# Substitutions in a nanobody against a B30.2/SPRY domain

The target is a B30.2/SPRY domain-containing protein from the fish group Clupeocephala. The modelled site spans several β-strands and neighbouring loops.

Target sequence: MSLLLPTVTSPLTLDTNSAHPLLSISDDLRSVTRVKSRLPRATHPERFDHWPQVLTIQTFSSGTYYWELEVEGFWDIAVCYRSIGRKGKEGNAFGNNKVSWSLTQQHDRKLSAWHNRRKTRLTYQMVGNRVAVAVDYSFGTITFSEVGPSNNLIHLHTFSTSFTQPVCLGLGLYKAELKSRISIVKV

Starting nanobody: EVQLVESGGGLVQPGGSLRLSCTTSTSLSNFFPMGWYRQAPGKQRELVASINILGKTIYADSMKGRFTISRDNARNTVFLEMNNLTTEDTAVYYCNAKAFVAGRGVQEYWGQGTQVTVSS

A model of the two together, with the target as the first chain:
Amino acid sequence: MSLLLPTVTSPLTLDTNSAHPLLSISDDLRSVTRVKSRLPRATHPERFDHWPQVLTIQTFSSGTYYWELEVEGFWDIAVCYRSIGRKGKEGNAFGNNKVSWSLTQQHDRKLSAWHNRRKTRLTYQMVGNRVAVAVDYSFGTITFSEVGPSNNLIHLHTFSTSFTQPVCLGLGLYKAELKSRISIVKV
Amino acid sequence: EVQLVESGGGLVQPGGSLRLSCTTSTSLSNFFPMGWYRQAPGKQRELVASINILGKTIYADSMKGRFTISRDNARNTVFLEMNNLTTEDTAVYYCNAKAFVAGRGVQEYWGQGTQVTVSS
Repeated sequence: MSLLLPTVTSPLTLDTNSAHPLLSISDDLRSVTRVKSRLPRATHPERFDHWPQVLTIQTFSSGTYYWELEVEGFWDIAVCYRSIGRKGKEGNAFGNNKVSWSLTQQHDRKLSAWHNRRKTRLTYQMVGNRVAVAVDYSFGTITFSEVGPSNNLIHLHTFSTSFTQPVCLGLGLYKAELKSRISIVKV
Repeated sequence: EVQLVESGGGLVQPGGSLRLSCTTSTSLSNFFPMGWYRQAPGKQRELVASINILGKTIYADSMKGRFTISRDNARNTVFLEMNNLTTEDTAVYYCNAKAFVAGRGVQEYWGQGTQVTVSS
């Protein structure tokens, strides 16, 4: 006999102080859209100044977490440490360092997983526009899945590591495509 | 509905061994992770061992080296091999599983428990 316990979800909000000026953040702090022209954003120590990236405010260092994101266009979703470099080009894009693990979809819908400058090209292409991110901090796993039309999870990629710092989500929109967007979905 | 069914508990003498099994009603690939917890009389439930979908394992410090967790995906079963048992291992052992469910997040499941008694 098994008992079904209540679902625990952790709220996520985007850290506007981290957001690159080419990223427009919605008023509810849950959506990011790539824009063509830089927005007027004050200089901030936490702000990405080269890569069009933004982090969530919340971090996690224990437990198991699950989020869904609605995506469009050319996008990058990462789990990362907030210690990721913010200034300049070198090693600061998600997945191009030891402090972030990302799933990227290009405009041709090809998926790749990135960590430590290593690319794993996926043969599967998503048919929909919803990604699930699951983190098990104790085991050090990050699992990316597509949410299918029957609310089933279609596995995309799993990273296995040993986390050494609290983790958050990072969202990137590297190309100036008017439709590129990522939204954190309330589950 | 997910069901976890434990078996393999019983009475054993100190120094003995037991193998616990936990069989699930659905594929083990739906769980991240599965594991065993135990609760002795008058004590709080504590982790014994846990195993994830990739086969990576975590053991409580006092069980390391004596207990082995493993999984058989074809049989939808997770095992706990317990060796060199002492009276301090007497407890009800519970199977636990966590699943990620689209639209609902993390769901946790428990078995009914199986009694392990170590006595001379």

Numbering runs sequentially along each chain, without an antibody scheme. All structures and outcomes are computed, and none has been confirmed by experiment. Each variant is built on and compared with the current lead, initially the starting nanobody.

## p.Phe100Tyr

Problem: In the binder's CDR3 loop, Phe100 rests against target Thr64, Tyr66 and Ala134. What does adding a hydroxyl do?

Solution: The substitution is predicted to be beneficial and joins the current lead. Tyr100 keeps the Tyr66 and Ala134 contacts, though not Thr64 in this model. The contacts do not explain the gain.

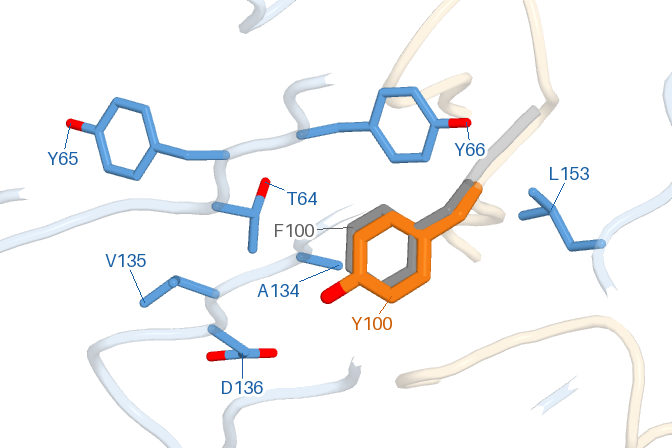
Binder p.Phe100Tyr, with the old side chain gray, the new one orange, and target residues including Thr64, Tyr66 and Ala134 blue. Here and below, any dashes link polar atoms that lie close in one sampled model; only those that persist from model to model count as bonds in the text.

## p.Leu54Phe/p.Gly105Asn

Problem: CDR2's Leu54 grazes target Thr141 and Ser160, while CDR3's Gly105 skims target Thr7, Tyr66 and Val187. How does enlarging both fare?

Solution: The pair is predicted to be strongly deleterious, and no reliable complex emerges. Crowding or lost glycine flexibility could be responsible.

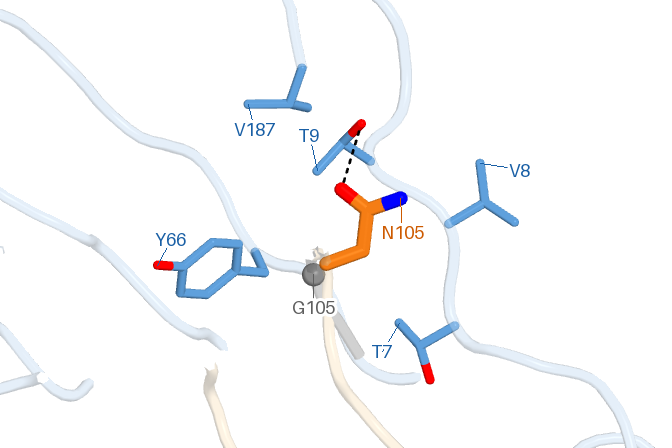
Binder p.Gly105Asn with target Thr7, Tyr66 and Val187.

## p.Asn52Leu/p.Gln107His

Problem: CDR2's Asn52 lies against target Phe139, and CDR3's Gln107 brushes target Thr7. What follows from replacing both?

Solution: A strongly deleterious effect is predicted, with the nanobody's placement uncertain. Asn52 has the closer contact and may matter more, but neither substitution is tested alone.

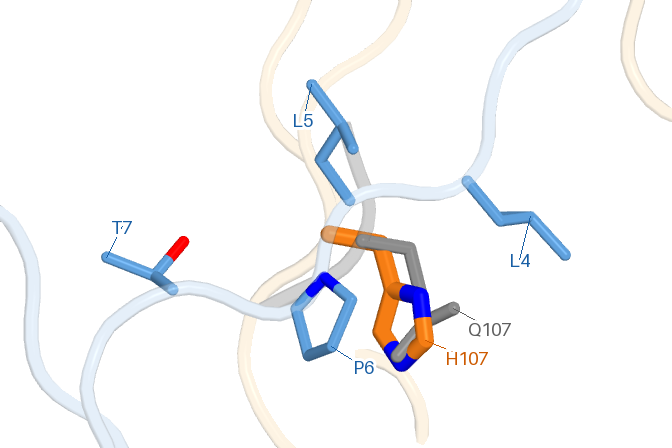
Binder p.Gln107His with target Leu4 through Thr7.

## p.Val101Met/p.Val106Ile

Problem: In CDR3, Val101 lightly touches target Tyr66, and Val106 meets target Thr64 and Tyr65. What do larger hydrophobic residues do?

Solution: They are predicted to be deleterious. Met101 grazes target Tyr66 and Glu68, Ile106 adds Tyr66, and binder Ala102 reaches target Val147. These extra contacts leave the decline unexplained.

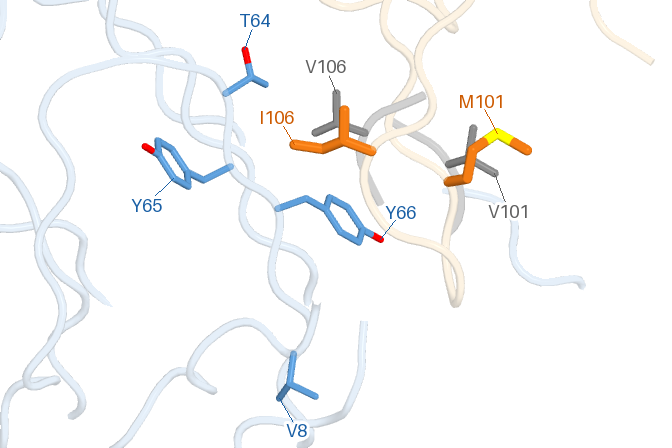
Binder p.Val101Met/p.Val106Ile with target Thr64, Tyr65 and Tyr66.

## p.Ile58Val

Problem: CDR2's Ile58 sits against target Ser138 and Phe139. What is the effect of trimming one carbon?

Solution: The prediction is strongly deleterious. Val58 retains Phe139 but loses Ser138, although binder Lys56 gains a hydrogen bond to the backbone of target Thr161. Isoleucine's reach probably fits this loop better.

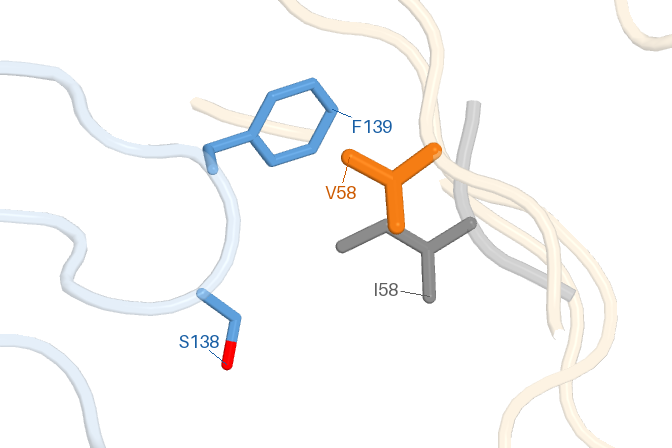
Binder p.Ile58Val with target Ser138 and Phe139.

## p.Pro33Ala/p.Gly103Arg

Problem: CDR1's Pro33 contacts target Phe139, and CDR3's Gly103 hydrogen-bonds through its backbone to target Glu68. How does this pair fare?

Solution: It is predicted to be strongly beneficial, and both substitutions enter the current lead. Ala33 only grazes Phe139, while Arg103 keeps the backbone bond and leans on target Asn151. Added packing or altered loop flexibility may help, but neither substitution can be credited alone.

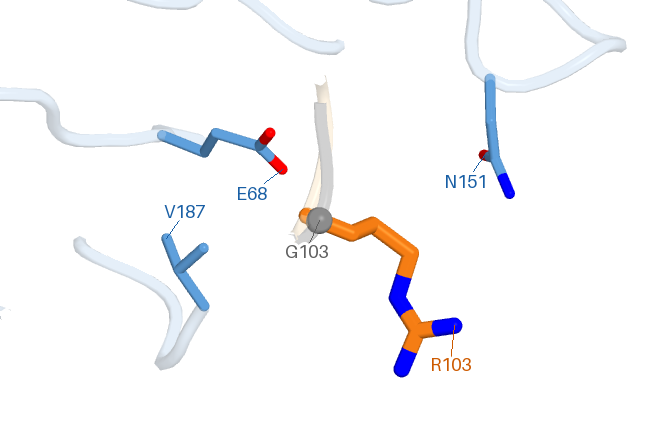
Binder p.Gly103Arg with target Glu68, Asn151 and Val187.

## p.Arg103Ser

Problem: Binder Arg103 engages target Glu68 and Asn151. What happens with a small, uncharged replacement?

Solution: Serine is predicted to be neutral, so arginine stays. Ser103 preserves the backbone bond to Glu68 and hydrogen-bonds to Asn151, suggesting that positive charge is dispensable.

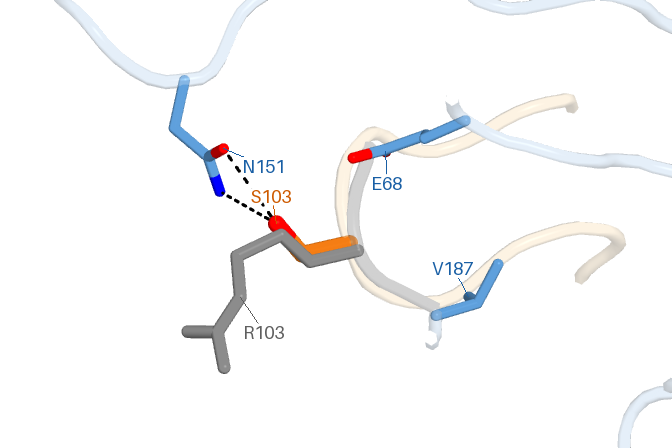
Binder p.Arg103Ser with target Glu68, Asn151 and Val187.

## p.Arg104Gly

Problem: CDR3's Arg104 makes only glancing contact with target Val187. What does removing its side chain do?

Solution: Removal is predicted to be deleterious. Gly104 has no persistent target contact, while binder Tyr109 picks up target Ser2. Glycine may leave the loop too mobile.

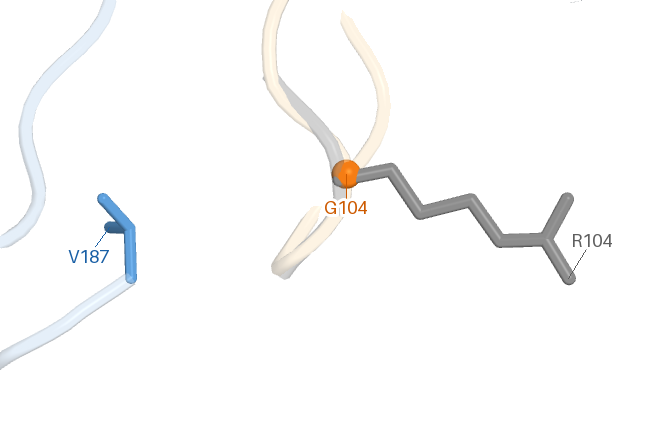
Binder p.Arg104Gly with target Val187.

## p.Val101Ala/p.Gly105Leu

Problem: Binder Val101 brushes target Tyr66 and Leu153, and binder Gly105 skims target Tyr66 and Val187. What if one shrinks and the other grows?

Solution: This variant is predicted to be strongly deleterious and cannot be placed reliably. Either substitution might distort CDR3.

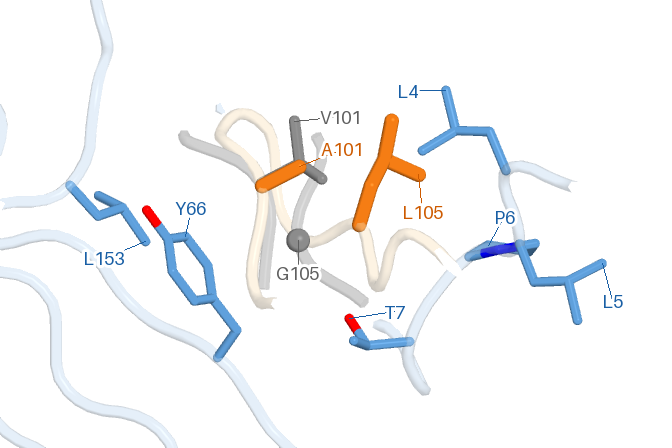
Binder p.Val101Ala/p.Gly105Leu with target Thr7, Tyr66 and Leu153.

## p.Arg103Phe

Problem: Binder Arg103 bonds to target Glu68 and rests on Asn151. How does an aromatic ring compare?

Solution: The predicted effect is neutral, leaving the current lead unchanged. Phe103 keeps both contacts and adds target Arg130 and Val147, while binder Ala102 loses Asn151. The shared backbone bond may explain this tolerance.

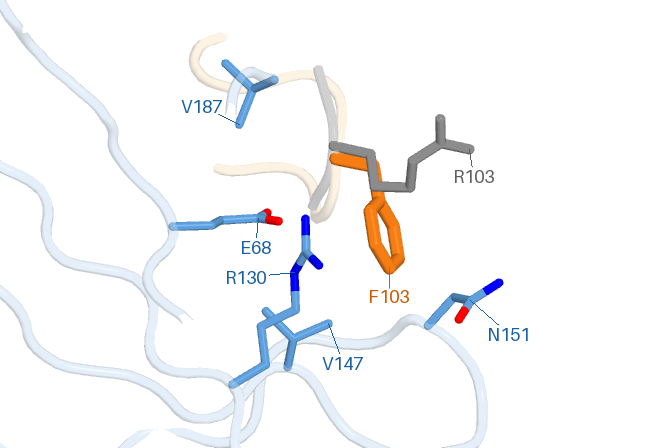
Binder p.Arg103Phe with target Glu68, Arg130, Val147 and Asn151.

## p.Ile53Leu/p.Arg104Leu

Problem: CDR2's Ile53 has no lasting target contact, and binder Arg104 grazes target Val187. What does leucine at both positions do?

Solution: The pair is predicted to be neutral and is not retained. Neither leucine consistently meets the target, though binder Val106 gains a backbone hydrogen bond to target Thr7. Position 104 may need a side chain's restraint more than its charge.

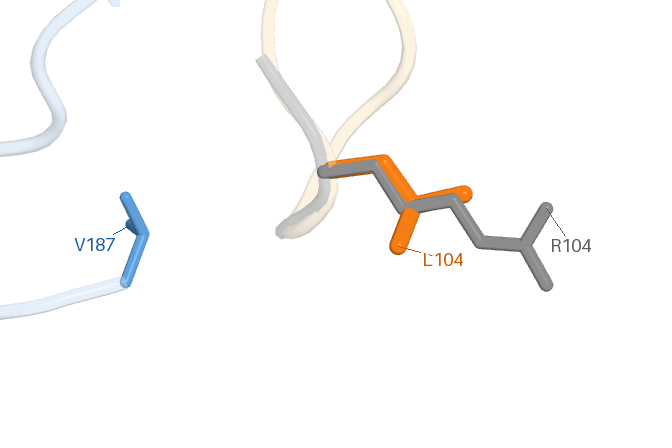
Binder p.Arg104Leu with target Val187.

## p.Tyr100Leu

Problem: In the current lead, Tyr100 covers target Thr64, Tyr66 and Ala134. How does an aliphatic residue compare?

Solution: Leucine is predicted to be deleterious. It keeps only Ala134, probably lacking the ring's breadth. Binder Val106 gains a backbone bond to target Thr7 and binder Gln107 meets target Leu4, apparently without compensating.

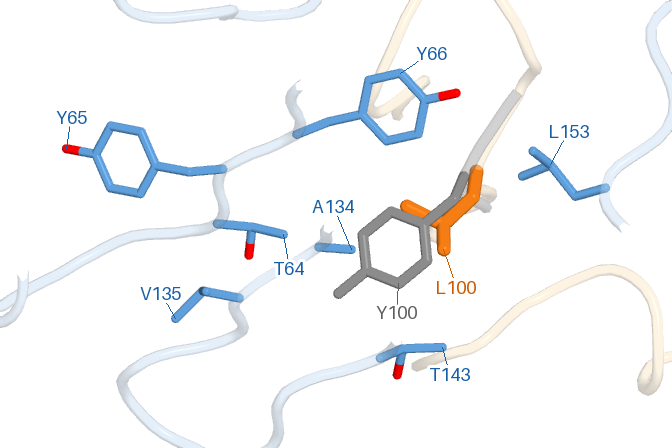
Binder p.Tyr100Leu with target Thr64, Tyr66 and Ala134.

## p.Tyr100Arg

Problem: What if a flexible, charged residue replaces binder Tyr100 against target Thr64, Tyr66 and Ala134?

Solution: Arginine is predicted to be strongly deleterious, giving no dependable binding arrangement. This largely nonpolar patch probably accommodates charge poorly.

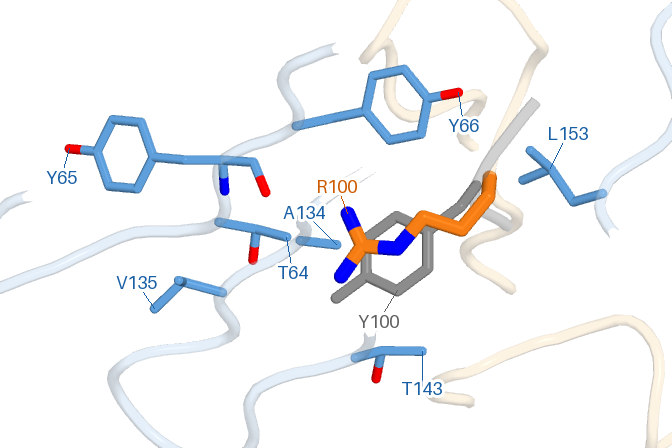
Binder p.Tyr100Arg laid onto the earlier design's pose, with target Thr64, Tyr66 and Ala134.

## p.Ile51Phe/p.Tyr109Trp

Problem: CDR2's Ile51 skims target Phe139, while CDR3's Tyr109 has no consistent target partner. What does added aromatic bulk do?

Solution: Together the substitutions are predicted to be strongly deleterious. Phe51 still skims Phe139, and Trp109 brushes target Ser2 and Leu3. These contacts do not explain the loss, which might reflect disturbed packing within the nanobody.

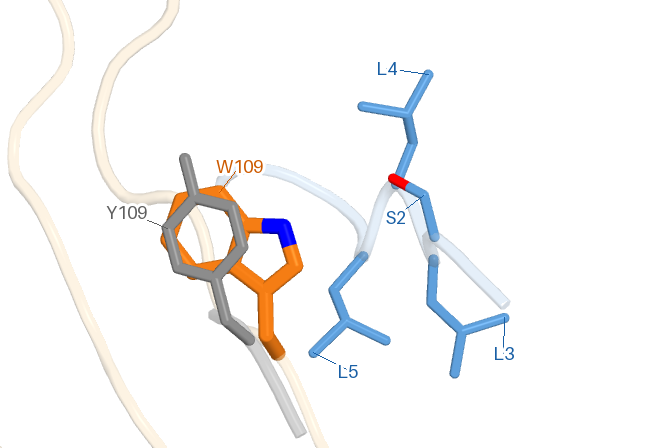
Binder p.Tyr109Trp with target Ser2 through Leu5.

## p.Val101Pro

Problem: Binder Val101 lightly contacts target Tyr66 and Leu153. How does proline fare here?

Solution: It is predicted to be strongly deleterious, and the complex becomes uncertain. Proline restricts the backbone and removes its amide hydrogen, which may disrupt CDR3's shape.

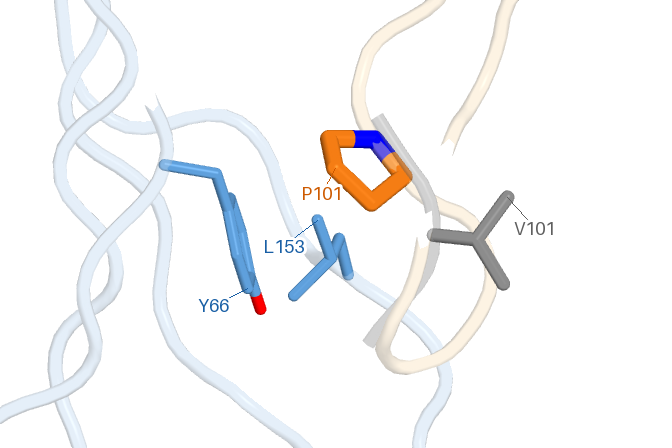
Binder p.Val101Pro with target Tyr66 and Leu153.

## p.Val106Glu

Problem: Binder Val106 rests on target Thr64. What does an acidic replacement do?

Solution: A strongly deleterious result is predicted. Glu106 hydrogen-bonds to Thr64, but binder Tyr100 loses its contact there. The bond probably cannot repay the lost packing and the cost of desolvating a charge.

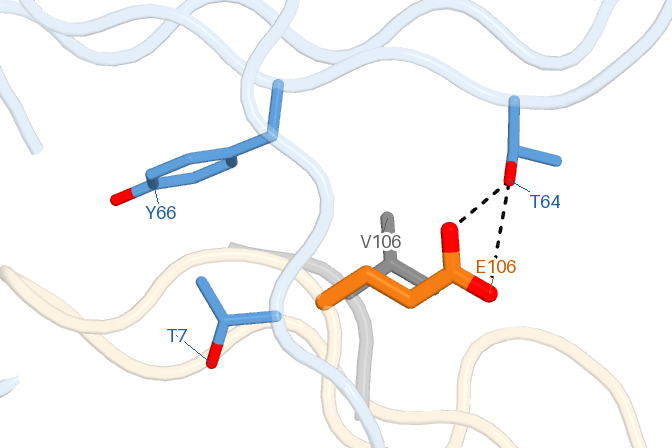
Binder p.Val106Glu with target Thr7, Thr64 and Tyr66.

## What this target wants from a binder

The best design carries p.Pro33Ala/p.Phe100Tyr/p.Gly103Arg, a combination predicted to be strongly beneficial relative to the start, with a confidently modelled interface.

Final sequence: EVQLVESGGGLVQPGGSLRLSCTTSTSLSNFFAMGWYRQAPGKQRELVASINILGKTIYADSMKGRFTISRDNARNTVFLEMNNLTTEDTAVYYCNAKAYVARRGVQEYWGQGTQVTVSS

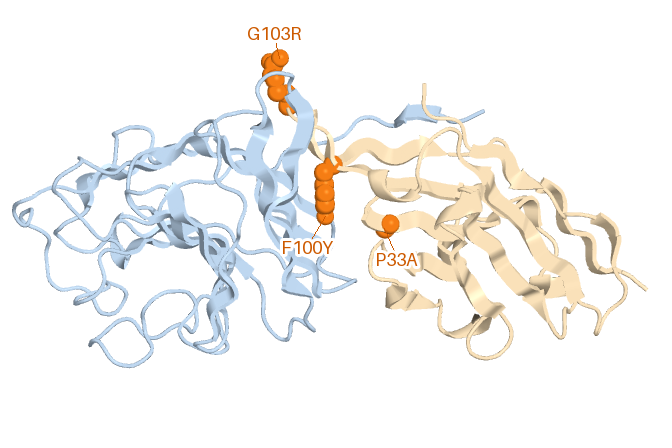
The final complex, with the target pale blue, the binder pale orange and the side chains of p.Pro33Ala/p.Phe100Tyr/p.Gly103Arg as orange spheres.

The predictions favor two contact regions. Binder Ser50, Asn52, Lys56 and Ile58 gather around target Phe139, with Lys56 bonding to the target backbone at Phe139 and Thr161. Isoleucine is preferred over valine at 58.

On the strands, they favor an aromatic residue at binder position 100, preferably tyrosine, over target Thr64, Tyr66 and Ala134. Nonpolar binder residues surround it: Phe32 and Val106 meet target Thr64, and Ala102 meets target Asn151 and Leu153. Binder position 103 bonds through its backbone to target Glu68 and, in designs carrying Ala33, accepts arginine, serine or phenylalanine.

The predictions disfavor arginine or leucine at binder position 100, proline at 101, glycine at 104 and glutamate at 106. Replacing Asn52 or Gly105, or enlarging Ile51, also looks risky, though that evidence comes only from paired substitutions.